The binder covers a face of the head-tail joining protein of Microcystis made of several strands, a short helical stretch and adjoining loops. Aromatic and aliphatic side chains lie there among charged and polar ones. The binder is an antibody Fv.

Target sequence: MLNENLDTFLDLDHFAVTATLGNVAVKVIFDDTFAAFELGAEGRSITAFGKSSDLINVSHGDGIEVNGIDYVVVGVQPQGDGAFTLLILKQQ

Starting binder: VH: EVQLQQSGPELVKPGASVKISCKASGYSFNYYFMNWVKQSHGKNLEWIGLIFPNNGKTRYNQKFKGKATLTVDKSSRTAYMELLSLTSEDSAVYYCARSDPFESGFDVWGAGTTVTVSS VL: DIQMTQTTSSLSASLGDRVTISCRASQDIDDSVHWYQQKPDGTVNLLIFYADRLQSGVPSRFSGSGSGTDYSLTISNLEQEDIATYFCQQLYSLPYTFGGGTKLEIK

This is the structural model for those sequences.
Amino acid sequence: MLNENLDTFLDLDHFAVTATLGNVAVKVIFDDTFAAFELGAEGRSITAFGKSSDLINVSHGDGIEVNGIDYVVVGVQPQGDGAFTLLILKQQ
Amino acid sequence: EVQLQQSGPELVKPGASVKISCKASGYSFNYYFMNWVKQSHGKNLEWIGLIFPNNGKTRYNQKFKGKATLTVDKSSRTAYMELLSLTSEDSAVYYCARSDPFESGFDVWGAGTTVTVSS
Amino acid sequence: DIQMTQTTSSLSASLGDRVTISCRASQDIDDSVHWYQQKPDGTVNLLIFYADRLQSGVPSRFSGSGSGTDYSLTISNLEQEDIATYFCQQLYSLPYTFGGGTKLEIK
């Protein structure tokens, strides 16, 4: 199993990447291989996982840039007793 | 109240092993890294490694690969570190410390566990 | 490995003084530097994260600054409770590393 495991959450040298929400940089764990949660071989979800304090103003339809690629937020899900937020993304 | 409660001091012989614990309370254990830090001679701090309780994955400082083994028990919200093949150089205070996956600092520390390896 | 250097191993100051403790990284660490206070009883507290952000519950007399490779912790209006050893740490890349510490004594 070479590609779609939780090791992509834990980069060998870095755990989180900088994403841009409008003019604001935030740290997120970016995952474009989140197929296991969606329960399908081809049903991949693109996600950004971050601190709720950093993502408090994010809404459905907002833009987020990660690694030079623009995404739109299609879901906002609280995690970890509300301390963290999972953003469900679609590439524009 | 977020707390990390470490097991008590250990006096051990060279060549033996020791397993020390860090019990967490007051937060969502699975969503934070648990780090372990060695403090030698009351001064130098060295990061040993971390474990993510969510999935059990670990990362080790290369210096401590083969020396330390990190595990968790999610049901008791307890992290463990086992130190193997002890020598006098392993005599130190060992801390557990929580961090989030976004590396914003070790915001909660245990009180430390003193390990003394007798000659 | 990224080395974190605190060249001042100890310093002594008076109550009410302002002190600055320096920390240098062996490479640019993009403000991923954090400051800890270790009290004489061994208790460790996070003071500053990401170079200049004050941890919740920490008095405002503590502040952080710097960028690139050069970072500082400043303690203004020293109080008796500030007797401690202060460590910098980088969380930029694995393995995480600490500075050698700066012991602060108050006359």

Every structure and outcome below comes from computation, and none from measurement. Binder residues carry H: or L: for the heavy or light chain, and residues without a prefix belong to the target. Numbering is sequential along each chain. Each variant is built on and compared with the incumbent, the best design so far.

## Variant 1: H:P101D

H:P101, in CDR-H3, rests against I29 and F84. As far as predicted binding goes, H:P101D is detrimental. The variant cannot be placed on the target with confidence, so its contacts are unknown. A carboxylate probably suits these nonpolar neighbours poorly, and losing proline may loosen the loop. The starting design remains the incumbent.

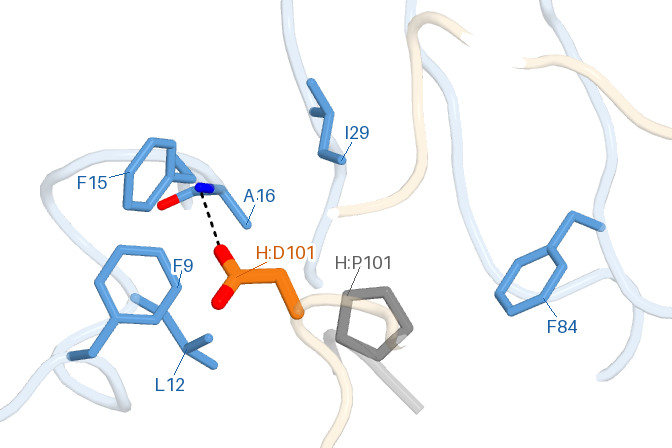
H:P101D near target I29 and F84, with the old side chain gray, the new one orange and target residues blue. These views use one predicted model apiece and draw its polar contacts as dashes; the discussion ignores those that don't recur across predictions.

## Variant 2: H:F102Y

The adjacent H:F102 lies against K27, V28, I29, F49, G50, K51 and F84. With H:F102Y, the predicted affinity falls, and the change is dropped. No reliable binding mode emerges. Tyrosine adds only a hydroxyl, which suggests a snug site with no room or partner for a polar tip.

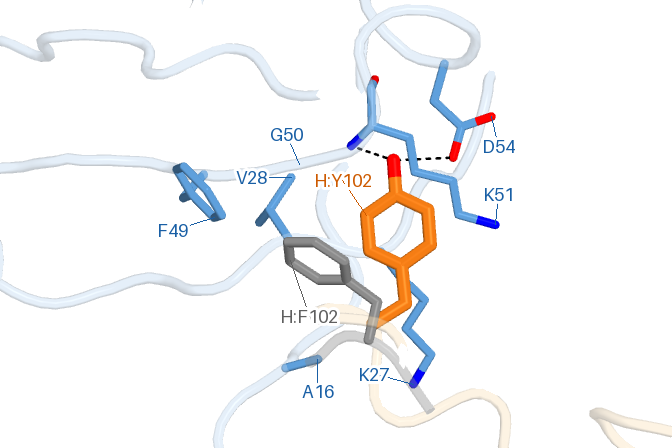
H:F102Y with target K27, V28, F49, G50 and K51.

## Variant 3: H:F102Y and L:Y96L

Here H:F102Y, at the same site, is examined together with L:Y96L, which replaces a CDR-L3 residue lacking any steady target contact. Predicted binding is diminished, and neither change is kept. The placement is again uncertain. The leucine does not rescue the tyrosine, and its own effect cannot be separated.

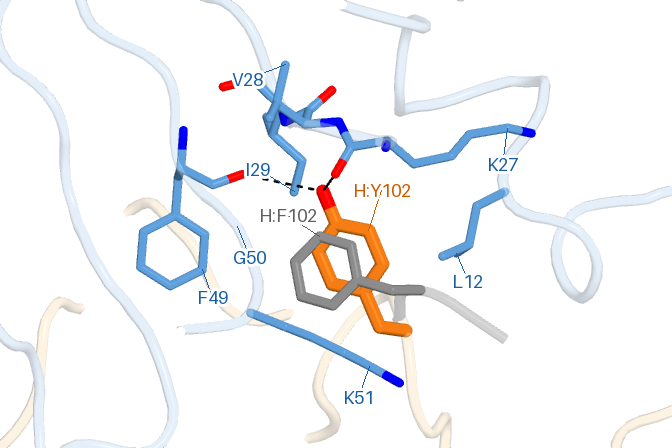
H:F102Y with target K27, V28, I29, F49, G50 and K51.

## Variant 4: H:Y31P

H:Y31, in CDR-H1, touches F49, Q79, G80 and F84. With H:Y31P introduced, the modelled affinity rises, and this variant becomes the incumbent.

Proline keeps only F49 and F84, while H:P101 loses I29 and H:F102 loses K27. However, H:N54 in CDR-H2 gains a hydrogen bond to Q79. The compact ring plausibly preserves nonpolar contact while letting the neighbouring loop approach the target.

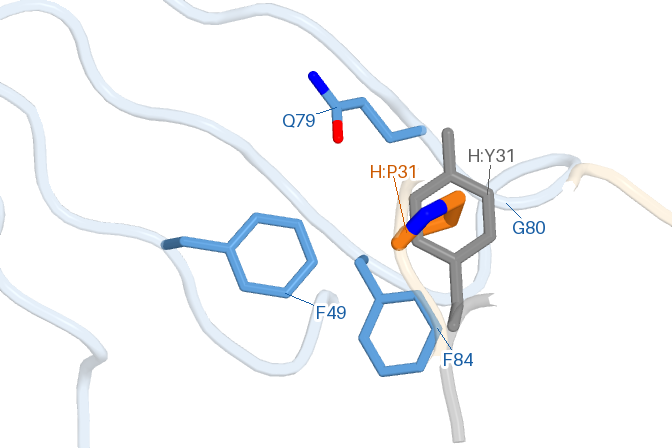
H:Y31P with target F49, Q79, G80 and F84.

## Variant 5: H:P31Y and H:N54L

H:P31Y replaces the proline beside F49 and F84, and H:N54L removes the amide bonded to Q79. Introduced into the binder, the pair gives a compromised predicted affinity and is discarded.

Tyrosine regains its former neighbours and hydrogen-bonds to Q79, leucine meets F37 and F49, and L:L94 forms a backbone hydrogen bond with D13. These added contacts do not explain the decline, and either change could be responsible.

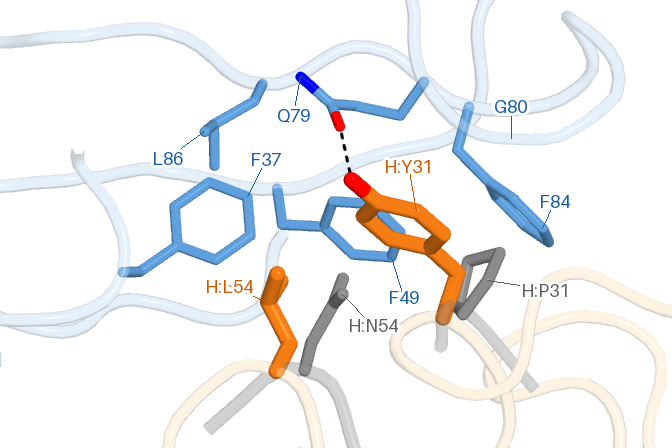
H:P31Y and H:N54L with target F37, F49, Q79, G80 and F84.

## Variant 6: H:N54R and H:K57R

In CDR-H2, H:N54 bonds to Q79 and H:K57 forms a salt bridge with D31. As far as computed binding goes, H:N54R with H:K57R is roughly neutral, so the incumbent stands.

Both arginines pair with D31. H:R54 also touches F49, while H:R57 and H:F52 reach F15. Giving up the bond to Q79 may offset these gains.

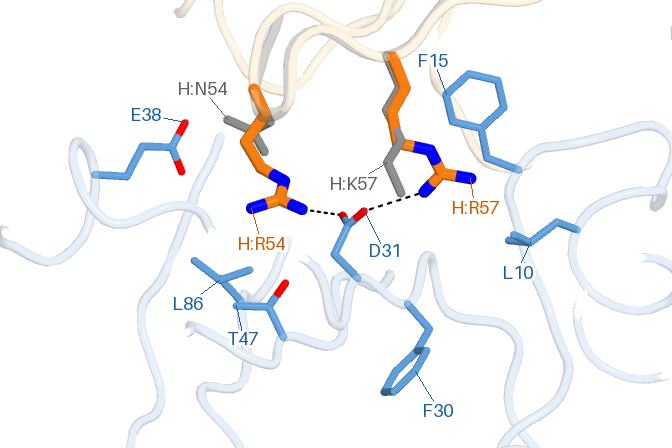
H:N54R and H:K57R with target F15, F30, D31 and T47.

## Variant 7: H:P31F

H:P31 contacts F49 and F84. With H:P31F, the expected affinity falls, and proline stays.

Phenylalanine adds Q79 and G80, and H:F102 recovers K27, but the hydrogen bond from H:N54 to Q79 disappears. This matches the pattern with the original tyrosine, pointing to the bulky ring rather than its hydroxyl as the difficulty.

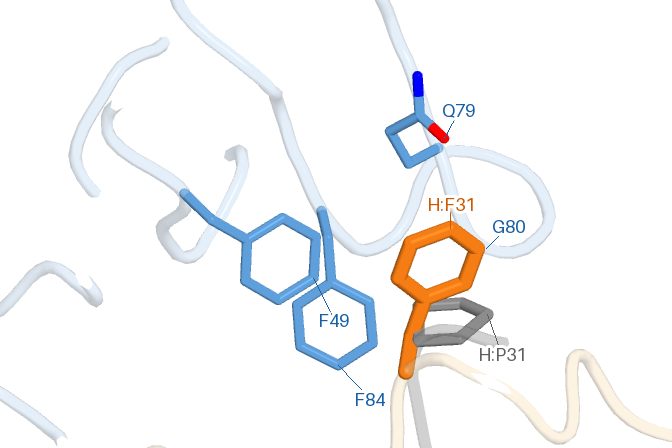
H:P31F with target F49, Q79, G80 and F84.

## Variant 8: H:P31F and H:L50V

Here H:P31F, beside F49 and F84, is examined with H:L50V, which shortens a CDR-H2 side chain touching F15. Modelled binding is diminished, and both changes are set aside.

Phenylalanine meets F49 and Q79, and valine still reaches F15. H:N54 loses its bond to Q79, and H:K57 its salt bridge to D31. Since H:P31F is unfavorable alone, the valine's share is unclear.

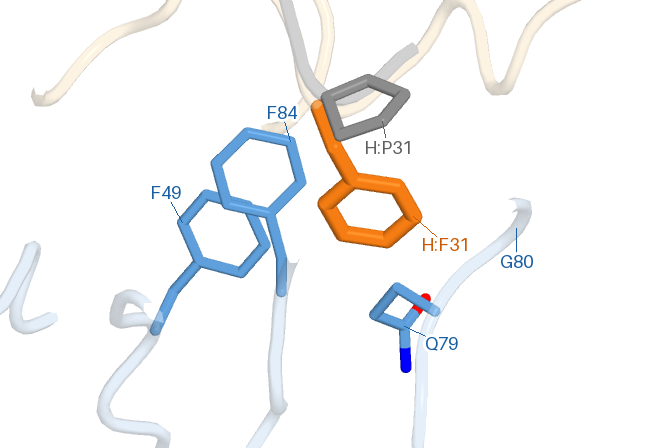
H:P31F with target F49, Q79, G80 and F84.

## Variant 9: H:N54R and H:D100Q

H:N54 bonds to Q79, and H:D100, in CDR-H3, lies against F84. With H:N54R and H:D100Q introduced, the predicted affinity rises. Both changes pass into the new incumbent.

The binder shifts on the target. H:R54 forms a salt bridge with D31 and lies along F49 and L86, whereas H:Q100 only grazes F84. H:K57 gains F15, H:P101 gains F49 and H:F102 regains K27, while H:P31 leaves F84.

Arginine offers a charged tip for the aspartate and a long stem for its nonpolar surroundings. Removing a charge beside F84 may also help. Neither change is isolated, and H:N54R brings no net gain in variant 6, so the credit belongs to the pair.

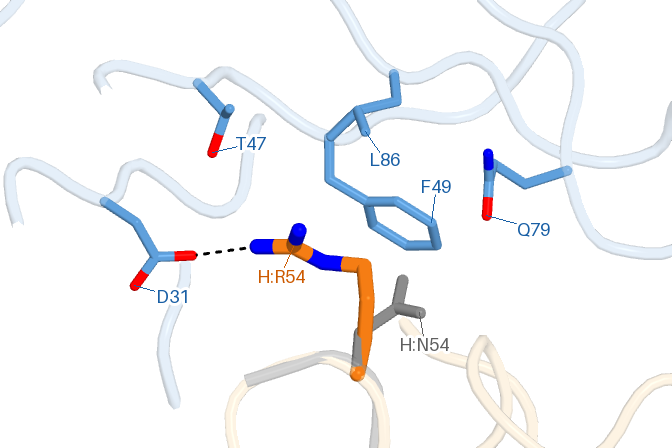
H:N54R with target D31, T47, F49, Q79 and L86.

## Variant 10: H:Q100W and H:F102H

H:Q100W enlarges the residue skimming F84, and H:F102H replaces the ring lying among K27, V28, I29, F49, G50, K51 and F84. Introduced together, they give a severely compromised predicted affinity and are rejected.

No dependable complex is obtained. A polar histidine may suit this site poorly, as tyrosine appears to, but the bulky tryptophan could also contribute.

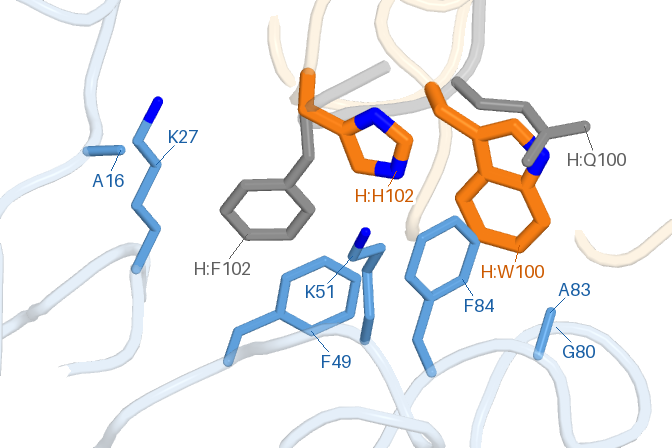
H:Q100W and H:F102H laid onto the earlier design's pose, with target K27, F49, K51 and F84.

## Variant 11: H:P31Y and H:R54L

H:P31 now touches F49, Q79 and G80, while H:R54 engages D31, F49 and L86. As far as predicted binding goes, H:P31Y with H:R54L is strongly detrimental, and the incumbent is retained.

Tyrosine contacts F49 and hydrogen-bonds to Q79, and leucine keeps only F49. D31 loses its salt bridges with H:R54 and H:K57 and its hydrogen bond with H:N55. The collapse of this polar network is a likely cause.

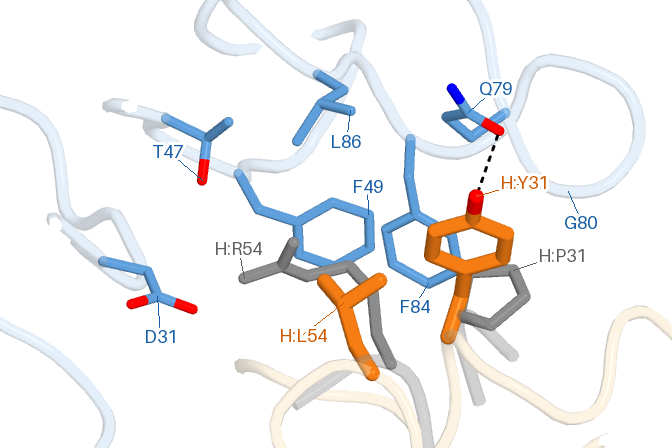
H:P31Y and H:R54L with target D31, F49, Q79 and L86.

## Variant 12: H:P31Y

This variant changes only the proline beside F49, Q79 and G80. With H:P31Y, the computed affinity falls steeply, so proline is kept.

Tyrosine touches F49 and Q79, H:R54 loses F49, and H:N55 and H:K57 again let go of D31. The tyrosine thus suffices for a large loss even with arginine present. A bulky ring in CDR-H1 seems to disturb the way CDR-H2 meets the target.

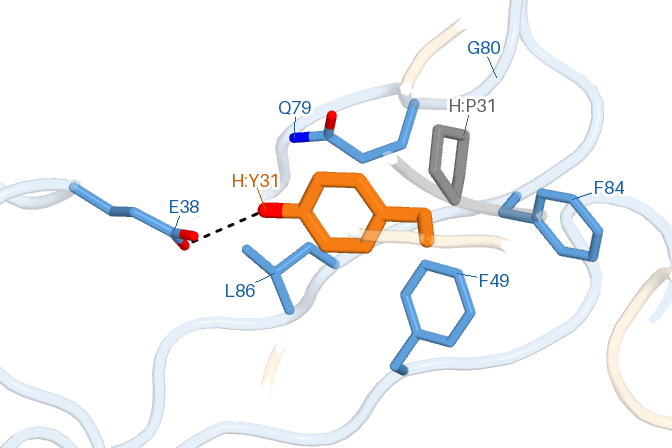
H:P31Y with target F49, Q79, G80 and F84.

## Variant 13: H:F102I

Here H:F102I is examined, replacing the ring that spans K27 to I29, F49 to K51, and F84. Predicted binding is greatly diminished, and the change is not adopted.

The variant finds no well-defined position on the target. Isoleucine is nonpolar but branched, so hydrophobicity alone appears insufficient. Taken with tyrosine and histidine, it suggests that the site needs a flat, wholly nonpolar ring.

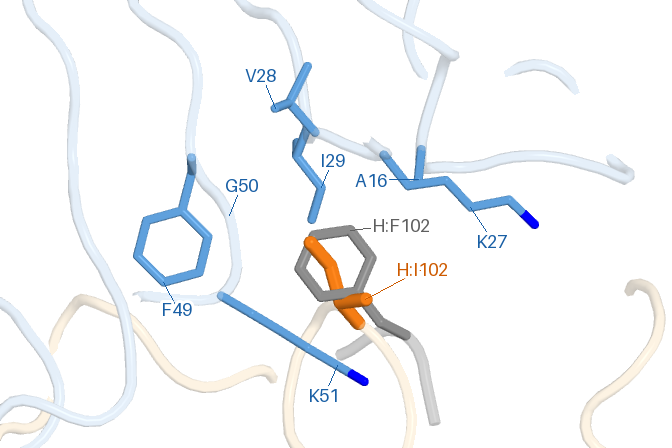
H:F102I with target K27, V28, I29, F49, G50 and K51.

## Variant 14: H:K57R and L:L91T

H:K57 touches F15 and pairs with D31, while L:L91, in CDR-L3, just brushes H14. With H:K57R and L:L91T introduced, the modelled affinity rises, giving a new incumbent.

Arginine keeps both of lysine's contacts and adds a hydrogen bond to the F30 backbone. Threonine remains marginal to H14, and L:L94 gains contact with D13. The guanidinium group's extra donors offer a plausible explanation, but the changes are not separated, and the same two arginines give no net gain in the setting of variant 6.

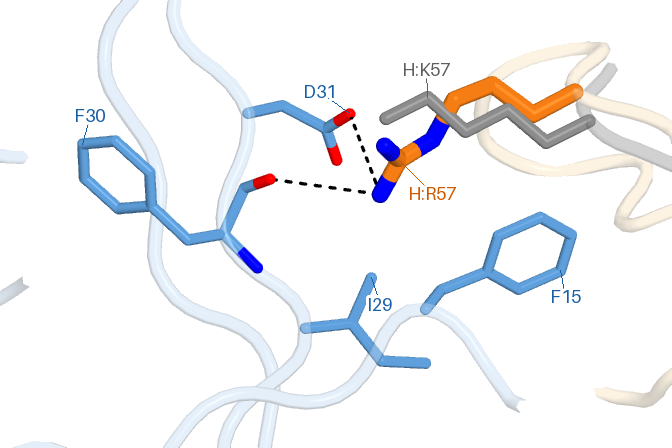
H:K57R with target F15, I29, F30 and D31.

## Variant 15: L:S32N and L:Y92D

L:S32, in CDR-L1, has no lasting target contact, and L:Y92, in CDR-L3, makes only a glancing one with H14. Introduced into the binder, L:S32N and L:Y92D leave the predicted affinity about the same and are not carried forward.

Asparagine remains without a steady partner, and aspartate skims L12. H:F33 gains H14 as L:L94 loses D13. Both changed positions are peripheral, which probably explains the tolerance.

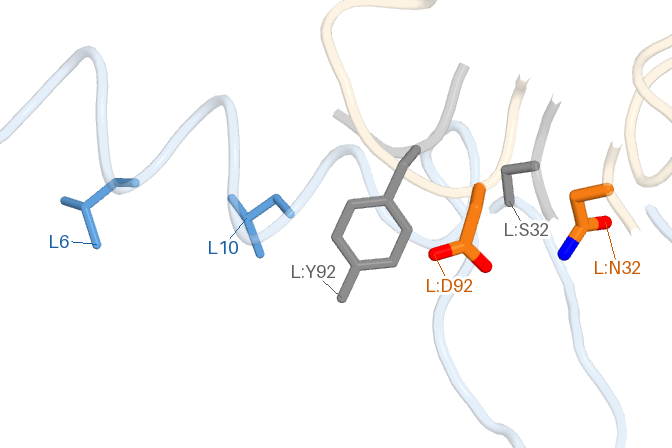
L:S32N and L:Y92D with target L6 and L10.

## What the target wants

The best design is variant 14, which carries H:Y31P, H:N54R, H:K57R, H:D100Q and L:L91T. It is predicted to bind far better than the starting design, although its modelled interface is only moderately certain.

Final binder: VH: EVQLQQSGPELVKPGASVKISCKASGYSFNPYFMNWVKQSHGKNLEWIGLIFPRNGRTRYNQKFKGKATLTVDKSSRTAYMELLSLTSEDSAVYYCARSQPFESGFDVWGAGTTVTVSS VL: DIQMTQTTSSLSASLGDRVTISCRASQDIDDSVHWYQQKPDGTVNLLIFYADRLQSGVPSRFSGSGSGTDYSLTISNLEQEDIATYFCQQTYSLPYTFGGGTKLEIK

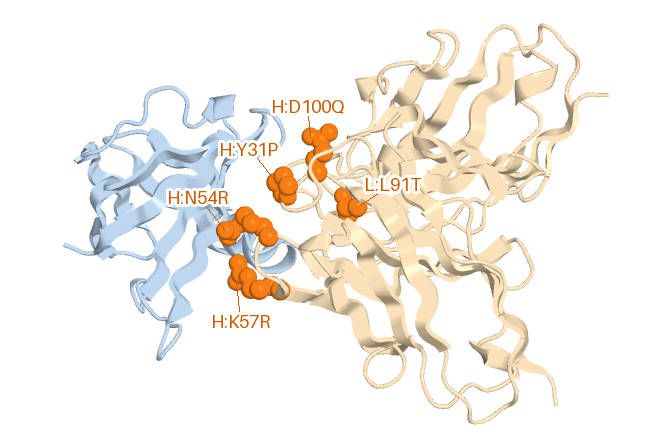
The final complex, with the target pale blue, the binder pale orange and the side chains that differ from the start as orange spheres.

The predictions favor a nonpolar anchor in CDR-H3, with H:F102 set among K27 to I29, F49 to K51, and F84, and H:P101 against F49 and F84. They also favor a compact proline at H:31, beside F49 and Q79.

Around D31, they favor positive charge and hydrogen-bond donors, supplied by H:R54, H:N55 and H:R57. The arginines also lie against F49, L86 and F15. Their gains come only in combination, alongside a neutral glutamine at H:100 and threonine at L:91.

In the final model, H:F33, H:L50 and H:R59 help cover F15, H:E103 pairs with K51, and L:L94 and L:Y96 engage D13 and H14, though no variant isolates these contributions. L:32 and L:92 appear tolerant.

The changes to avoid, on these predictions, are aspartate at H:101, tyrosine or isoleucine at H:102 (and probably histidine), and a large aromatic residue at H:31, whose own contacts tend to come at the expense of the polar bonds made by CDR-H2.